# Fitting a minibinder to a CBM-cenC domain

The binder covers a patch of β-strands and adjoining loops on a CBM-cenC domain-containing protein from Aspergillaceae. An arginine-rich stretch makes one side of this surface positively charged, while the other offers threonines, nonpolar side chains and exposed backbone.

Target sequence: MSCNLLTNPSFETGTLSPWFTTVPNVNIATITNATAAYDGHYYLDLKTDYGNRGHSIAQTVTGLQRGTVYDFSAQIQIPAPSGVEYCFVDAYIGANATTGLIVSQLLEPTGEWTTVSGSYKRRGRRAEDVLTVTGSCTSPGSSYVWDVLVDAVVLEAVGGCV

The starting design is a helical minibinder of 88 residues: MLKVNMEKLRKVLEELKGSEEAERILEKGEEEEKLTPEEMAIAMLYQFLLQNVTNILAFYERQLPYAREHFNEEEIEEYKEEIKRLVG

Modelled complex:
């Protein structure tokens, strides 16, 4: 039995469900095996938005317990070679990305899978909330959309499940 | 000799983590209550400090490619050791 609160965390179903994009009707999240995944066969290609802005992928999680600390991690790749200067990957819980922030990590376009991680203490009373992962990239000029590759996403209580 | 006082920085982080005001604001946001502009600014400052001060070694590691443009391999190793000395 997995201690990971996330379903389809490595995208191995080959589909996005139950992950969803936070903006409707855009082809910003593609499950693919076009290059080597970190885990298994598939990974998520999450596209940024124009103007050095980001797009997000999210999943509703349940079983959150007030006062419990959770470890978040994800494997992130910024493809190389690239015209990207940097990317940021943020992860947060809830509707307010500031109060719910777990991690905001600056990444360079190395072409290697990199761990992004953070700790999150549940403060709210609801057992259900939304985990959001946002990828954005900075480049000279604002007319480009970039790829942020995501795999092996984890959200689990510190100390694991028993 | 210049040395970053990591003990003072760790104490600032402990004070931030124990701040009843910060905890109240973060809980308010998780309960989906509207924050005032002041509360939002405090939350932003708190998260900025937590993210950046707790990861000072990671900050130096992210800057290392730029140092490689300036330093050869021996100098890079000396630079890494100086970073550990400064923040240790």
């Amino acid at each position: 039995m997995s201690c990971n609160l996330l379903t389809n965390p490595s995208f191995e179903t080959g589909t996005l469900s139950p992950w969803f994009t936070t903006v409707p009707n855009v082809n910003i999240a593609t499950i693919t095996n076009a290059t080597a995944a970190y885990d298994g066969h598939y990974y998520l290609d999450l596209k940024t938005d124009y103007g050095n802005r980001g797009h997000s992928i999210a999943q509703t999680v349940t079983g959150l317990q007030r006062g419990t600390v959770y470890d978040f991690s994800a494997q992130i790749q910024i493809p190389a070679p690239s015209g990207v200067e940097y990317c940021f990957v943020d992860a947060y819980i809830g509707a307010n990305a500031t109060t719910g922030l777990i991690v905001s990590q600056l990444l360079e376009p190395t072409g290697e899978w990199t761990t992004v991680s953070g700790s999150y203490k549940r403060r709210g009373r609801r057992a259900e909330d939304v985990l959001t992962v946002t990828g954005s990239c900075t480049s000279p000029g604002s007319s480009y959309v970039w790829d942020v590759l995501v795999d092996a996403v984890v959200l689990e209580a510190v100390g694991g499940c028993v | 000799m210049l040395k970053v006082n990591m003990e003072k920085l760790r104490k600032v982080l402990e004070e931030l983590k124990g701040s009843e005001e910060a905890e109240r604001i973060l809980e308010k946001g998780e309960e989906e209550e509207k924050l005032t502009p002041e509360e939002m600014a405090i939350a932003m400052l708190y998260q900025f400090l937590l993210q950046n001060v707790t990861n000072i070694l990671a900050f130096y590691e992210r800057q290392l490619p730029y140092a490689r443009e300036h330093f050869n391999e021996e100098e890079i190793e000396e630079y890494k050791e100086e970073i550990k000395r400064l923040v240790g």

All structures here are computed, and every effect on binding is a judgment drawn from a modelled interface, with nothing measured. Each trial alters the parent sequence, meaning the best design so far, and a change is carried forward only if it ranks better.

## 1. Ile56Phe

With Ile56Phe, predicted binding is essentially unchanged. Neither isoleucine nor phenylalanine at this position in binder helix 4 makes steady contact with the target, so the larger ring apparently has nothing to pack against across the interface.

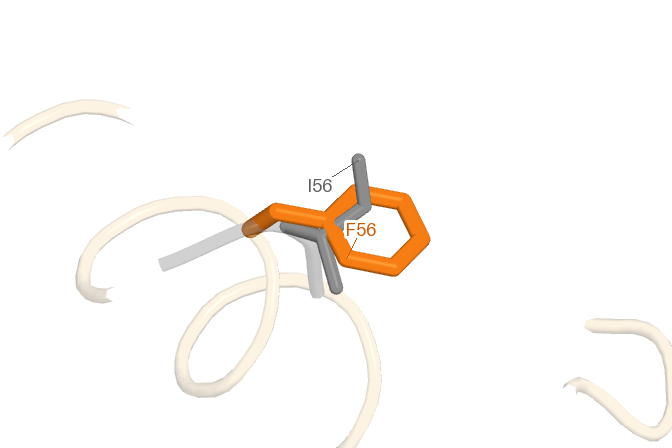
Ile56Phe has no target residue near enough to draw; close-ups show the old side chain in gray, the new in orange and target residues in blue. Throughout, dashed lines are the polar contacts of just the one model drawn; a bond that most other predictions lack is treated as absent in the text.

## 2. Arg10Lys

Arg10Lys, in helix 1, ranks about level with the parent sequence. Neither basic side chain engages the target steadily. Elsewhere, binder Gln51 loses its packing against target Val103 and its hydrogen bond to the Ser104 backbone, at no evident cost.

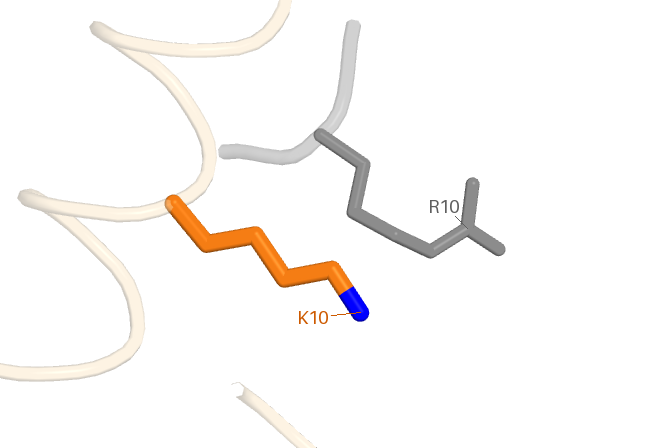
Arg10Lys, with the old binder laid onto the new pose and no target residue nearby.

## 3. Phe59Tyr

Phe59Tyr leaves predicted binding about where it was. The change adds a hydroxyl to a ring in helix 4, but in this parent sequence neither ring finds a lasting partner on the target.

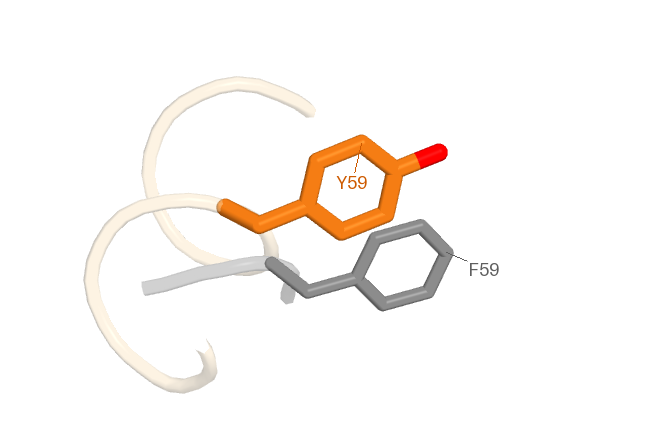
Phe59Tyr, with the old binder superposed on the new pose and no target residue in range.

## 4. Glu27Asp

Glu27Asp reduces predicted binding. From helix 2, the glutamate forms a salt bridge with target Arg66 and lies against Arg123, whereas the variant cannot be placed with confidence. Aspartate keeps the charge but holds it nearer the backbone, perhaps leaving too little nonpolar surface for that packing.

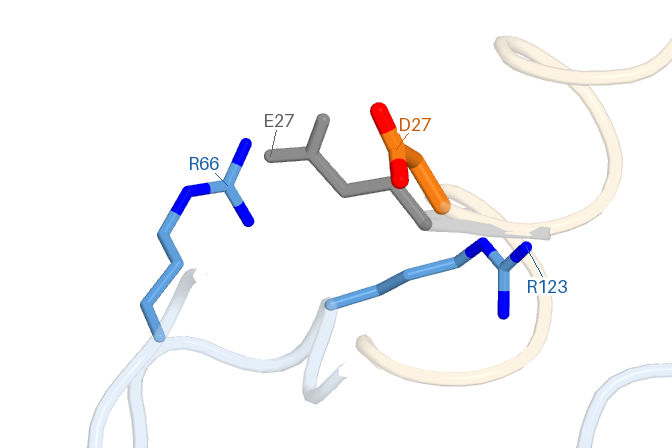
Glu27Asp beside target Arg66 and Arg123.

## 5. Glu27Trp

Glu27Trp gives a poorer predicted binder. No reliable pose emerges to show what replaces the contacts with target Arg66 and Arg123. A bulky, rigid indole may be hard to accommodate beside these arginines.

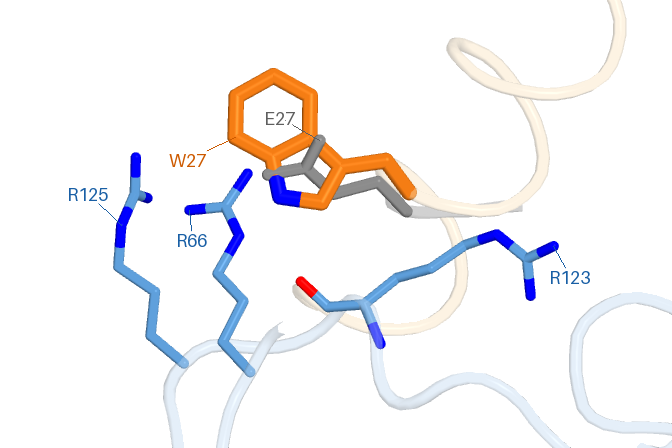
Glu27Trp with target Arg66, Arg123 and Arg125.

## 6. Glu31Tyr

Glu31Tyr is predicted to destabilize the complex. At the end of helix 2, the glutamate rests on target Gly124, hydrogen-bonds to the Arg125 backbone and pairs with Arg126. The variant's placement is uncertain, but a neutral ring is probably a poor substitute for a carboxylate against this basic loop.

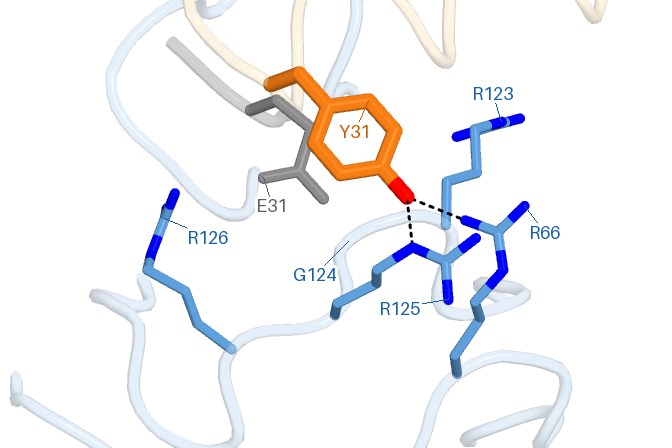
Glu31Tyr with target Arg66 and the loop from Arg123 to Arg126.

## 7. Glu30Trp

Glu30Trp ranks worse. This helix 2 glutamate packs against target Tyr120 and Arg123, forms a salt bridge with Arg122, and hydrogen-bonds to Tyr120 and the backbone of Arg123 and Gly124. Its own backbone bonds to target Arg126. Tryptophan yields no trustworthy pose, plausibly because an indole cannot reproduce the carboxylate's polar network.

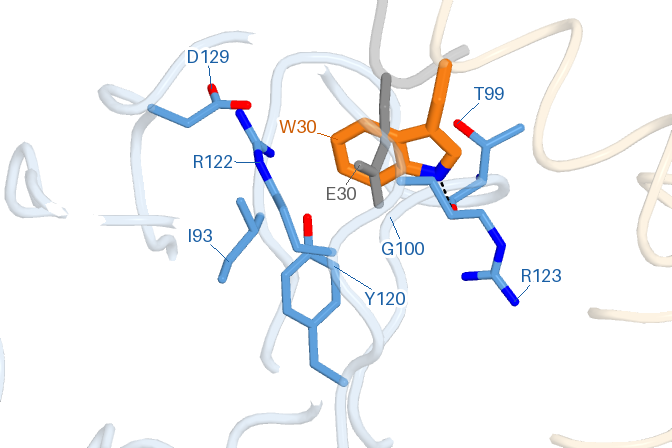
Glu30Trp among target residues including Tyr120, Arg122 and Arg123.

## 8. Glu32Met

Predicted binding holds steady with Glu32Met, in the loop after helix 2. The glutamate touches target Ala95 and forms a salt bridge with Arg126, but also sits near the like charge of Asp129. Methionine keeps only the packing against Arg126, and binder Glu31 also loses its salt bridge to that arginine. Lost attraction and relieved repulsion may roughly cancel.

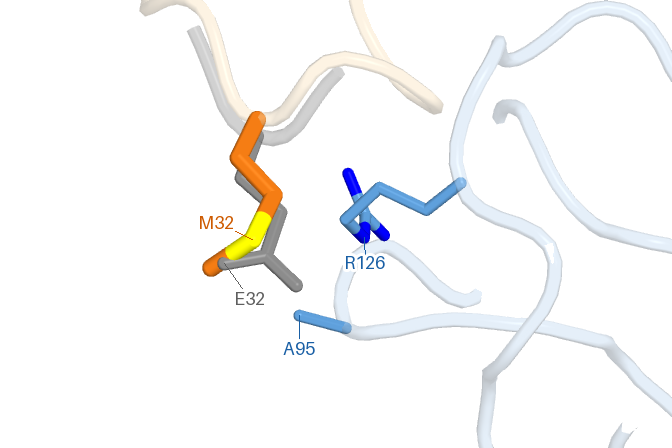
Glu32Met next to target Ala95 and Arg126.

## 9. Leu26Asn

Leu26Asn underperforms in silico. The leucine, in helix 2, nestles against target Thr99 and Arg123, while the variant has no well-defined docking position. Threonine's methyl group and arginine's aliphatic stem offer nonpolar surface, which likely suits leucine better than a polar amide.

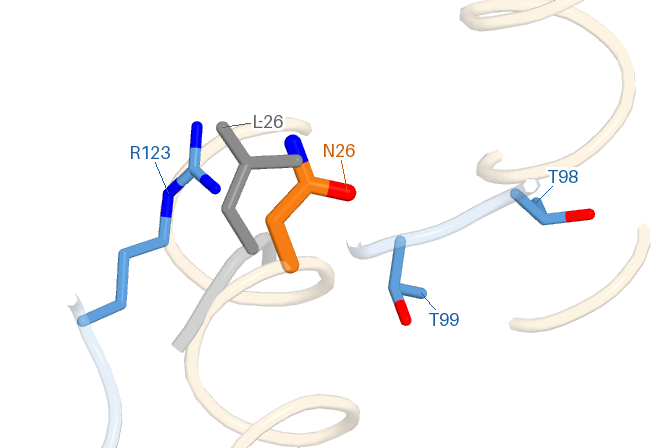
Leu26Asn with target Thr98, Thr99 and Arg123.

## 10. Pro65Glu

Pro65Glu improves predicted binding and enters the parent sequence. Neither residue contacts the target steadily, and elsewhere binder Glu31 loses its salt bridge to target Arg126 while binder Glu32 leaves target Ala95. These contacts do not explain the gain. Proline lacks a backbone amide hydrogen, so replacing it may make helix 4 more regular.

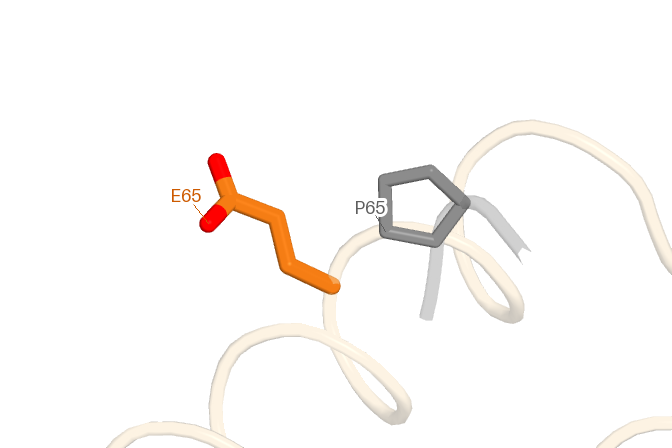
Pro65Glu, with the old binder overlaid on the new pose and no target residue close by.

## 11. Gln51Asn

Gln51Asn ranks about the same, so glutamine stays. From helix 3, it packs against target Leu101 and Val103 and hydrogen-bonds to the backbone of Ile102 and Ser104. The shorter asparagine touches only Ser104, still bonding to its backbone. Added contacts may compensate: binder Glu23 packs against target Arg123, and binder Gln47 bonds to the backbone of target Thr99.

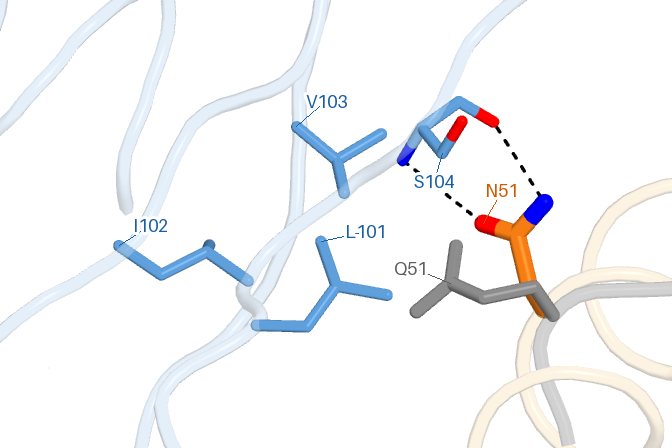
Gln51Asn alongside target Leu101, Ile102, Val103 and Ser104.

## 12. Asn52Gly

Asn52Gly gives a far better predicted binder and is carried forward. The position lies in the loop between helices 3 and 4, where neither residue holds a target contact. Elsewhere, binder Met40 gains packing against target Asn96, binder Gln47 bonds to the backbone of target Thr99, and binder Phe59 meets target Leu101. Meanwhile, binder Met44 and Gln47 stop packing against target Thr98, as does binder Gln51 against target Leu101.

Glycine allows backbone angles that other residues disfavor, so it may let the loop turn differently and seat the flanking helices better.

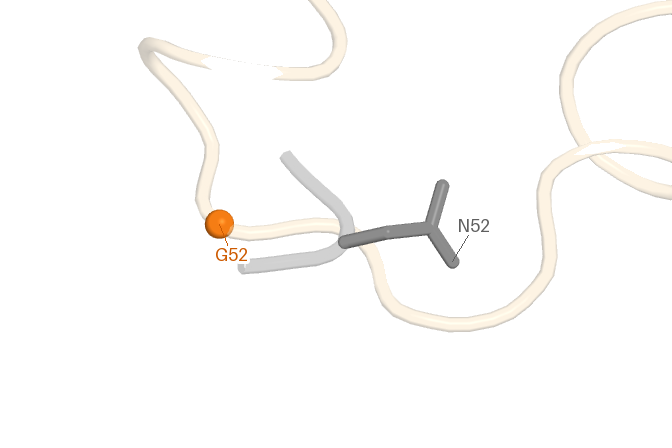
Asn52Gly, with no target residue close enough to draw.

## 13. Ala58Ile

With Ala58Ile, predicted binding is sharply reduced. In the parent sequence, this helix 4 alanine sits against target Phe88, whereas isoleucine meets target Gln105. The contacts gained with Asn52Gly disappear and those lost with it return, suggesting that the branched side chain pushes the binder back toward its earlier seating.

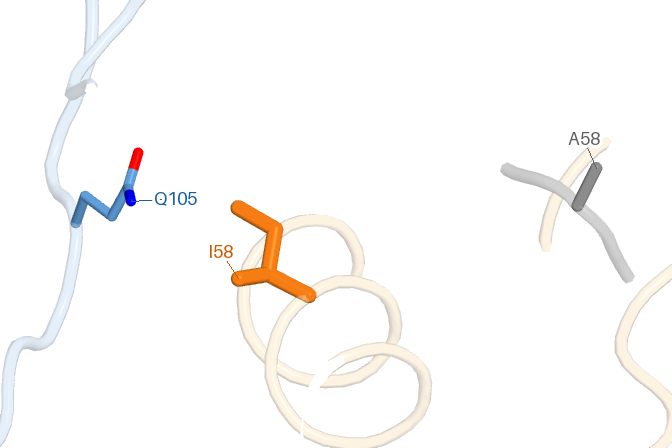
Ala58Ile near target Gln105, with the old binder laid onto the new pose.

## 14. Gln63Thr

Gln63Thr ranks far worse. Glutamine reaches from helix 4 to pack against and hydrogen-bond with target Thr98, while threonine makes no stable contact, probably because it is too short. The contacts gained with Asn52Gly vanish again. Binder Met44 and Gln47 repack against target Thr98 and binder Glu31 pairs with target Arg66, evidently without making up the loss.

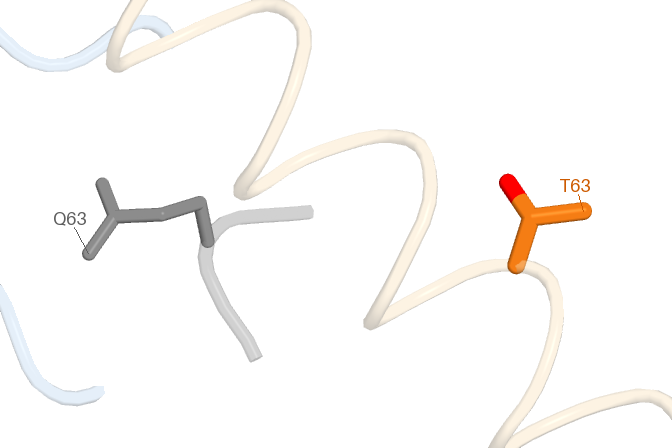
Gln63Thr, with the old binder superposed on the new pose and no target residue nearby.

## 15. Leu26Gln

Leu26Gln is predicted to destabilize the complex severely. Leucine's packing against target Thr99 and Arg123 gives way to an uncertain pose. Since amides of either length fare poorly here, the likely requirement is nonpolar character.

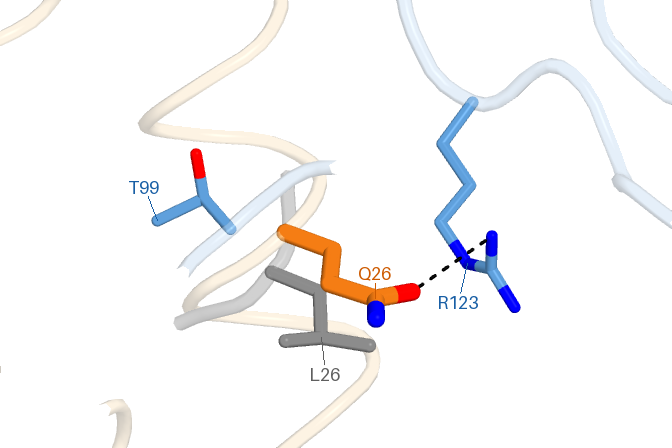
Leu26Gln beside target Thr99 and Arg123.

## 16. Gln51Tyr

Gln51Tyr underperforms in silico by a wide margin. In the current parent sequence, glutamine hydrogen-bonds to the backbone of target Leu101 and Ile102, and the variant cannot be docked reliably. Asparagine was tolerated in an earlier parent sequence, which suggests that this exposed backbone suits an amide and leaves little room for a ring.

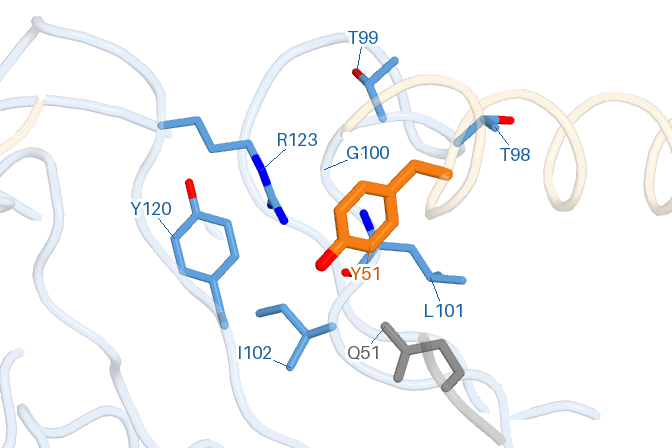
Gln51Tyr, with the variant laid onto the earlier pose, near target residues including Leu101, Ile102 and Tyr120.

## 17. Glu27Thr

Glu27Thr leaves predicted binding about unchanged and is not kept. Threonine still packs against target Arg123 but has no salt bridge to Arg66, and binder Glu23 loses its bridge to target Lys121. Charge at position 27 thus seems dispensable, at least in this parent sequence. Threonine's methyl group may supply packing that aspartate cannot, without tryptophan's bulk.

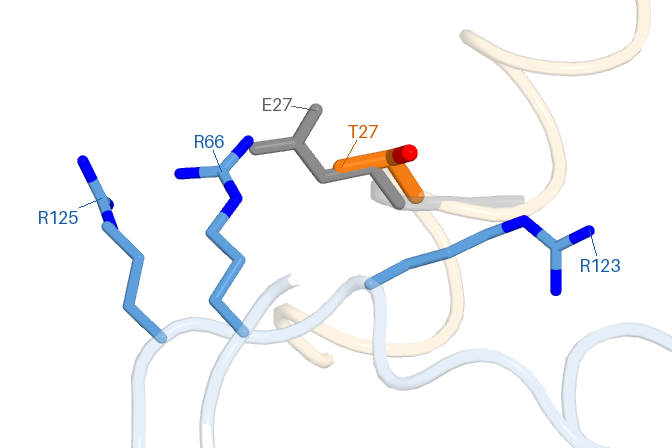
Glu27Thr with target Arg66, Arg123 and Arg125.

## 18. Leu50Met

Leu50Met ranks alongside the parent sequence, so leucine stays. This helix 3 residue only grazes target Arg123, and methionine makes no persistent contact, so there is apparently little at stake.

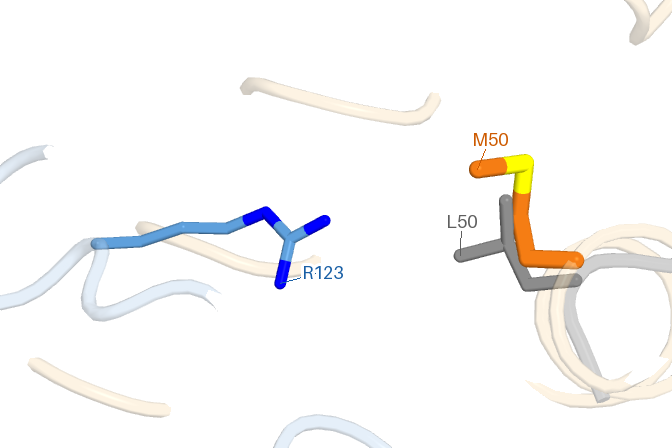
Leu50Met near target Arg123.

## What this target wants from a binder

The best design carries Pro65Glu and Asn52Gly, ranks far above the start and has a confidently predicted interface.

Final sequence: MLKVNMEKLRKVLEELKGSEEAERILEKGEEEEKLTPEEMAIAMLYQFLLQGVTNILAFYERQLEYAREHFNEEEIEEYKEEIKRLVG

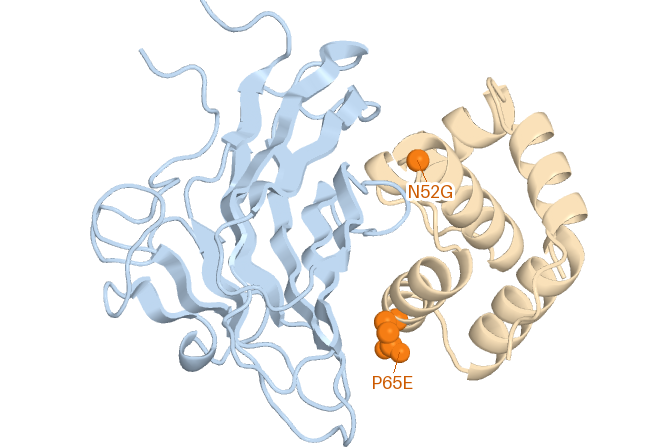
The final complex, with the target in pale blue, the binder in pale orange and the changes Asn52Gly and Pro65Glu marked by orange spheres.

The predictions favor an acidic helix 2 against the target's basic stretch from Lys121 to Arg126. Binder Glu30 and Glu31 combine salt bridges with hydrogen bonds to target backbone, while nonpolar Leu26 covers target Thr99 and Arg123. Charge appears less important at binder positions 27 and 32, which tolerate threonine and methionine respectively.

Along target Thr98 to Ile102, the models favor amides, with binder Gln47 and Gln51 bonding to backbone and Gln63 reaching target Thr98. Helix 4 seems to need a small residue at position 58, against target Phe88. Binder Arg62 and Tyr66 also engage target Asp90, and binder His70 bonds to the backbone of target Ala95, though no trial tests these positions.

Away from direct contact, the predictions favor glycine at binder position 52 and glutamate over proline at 65, probably for their effect on the binder's shape. They disfavor polar amides at 26, aspartate at 27, large aromatics at 27, 30, 31 and 51, branched bulk at 58, and a short side chain such as threonine at 63.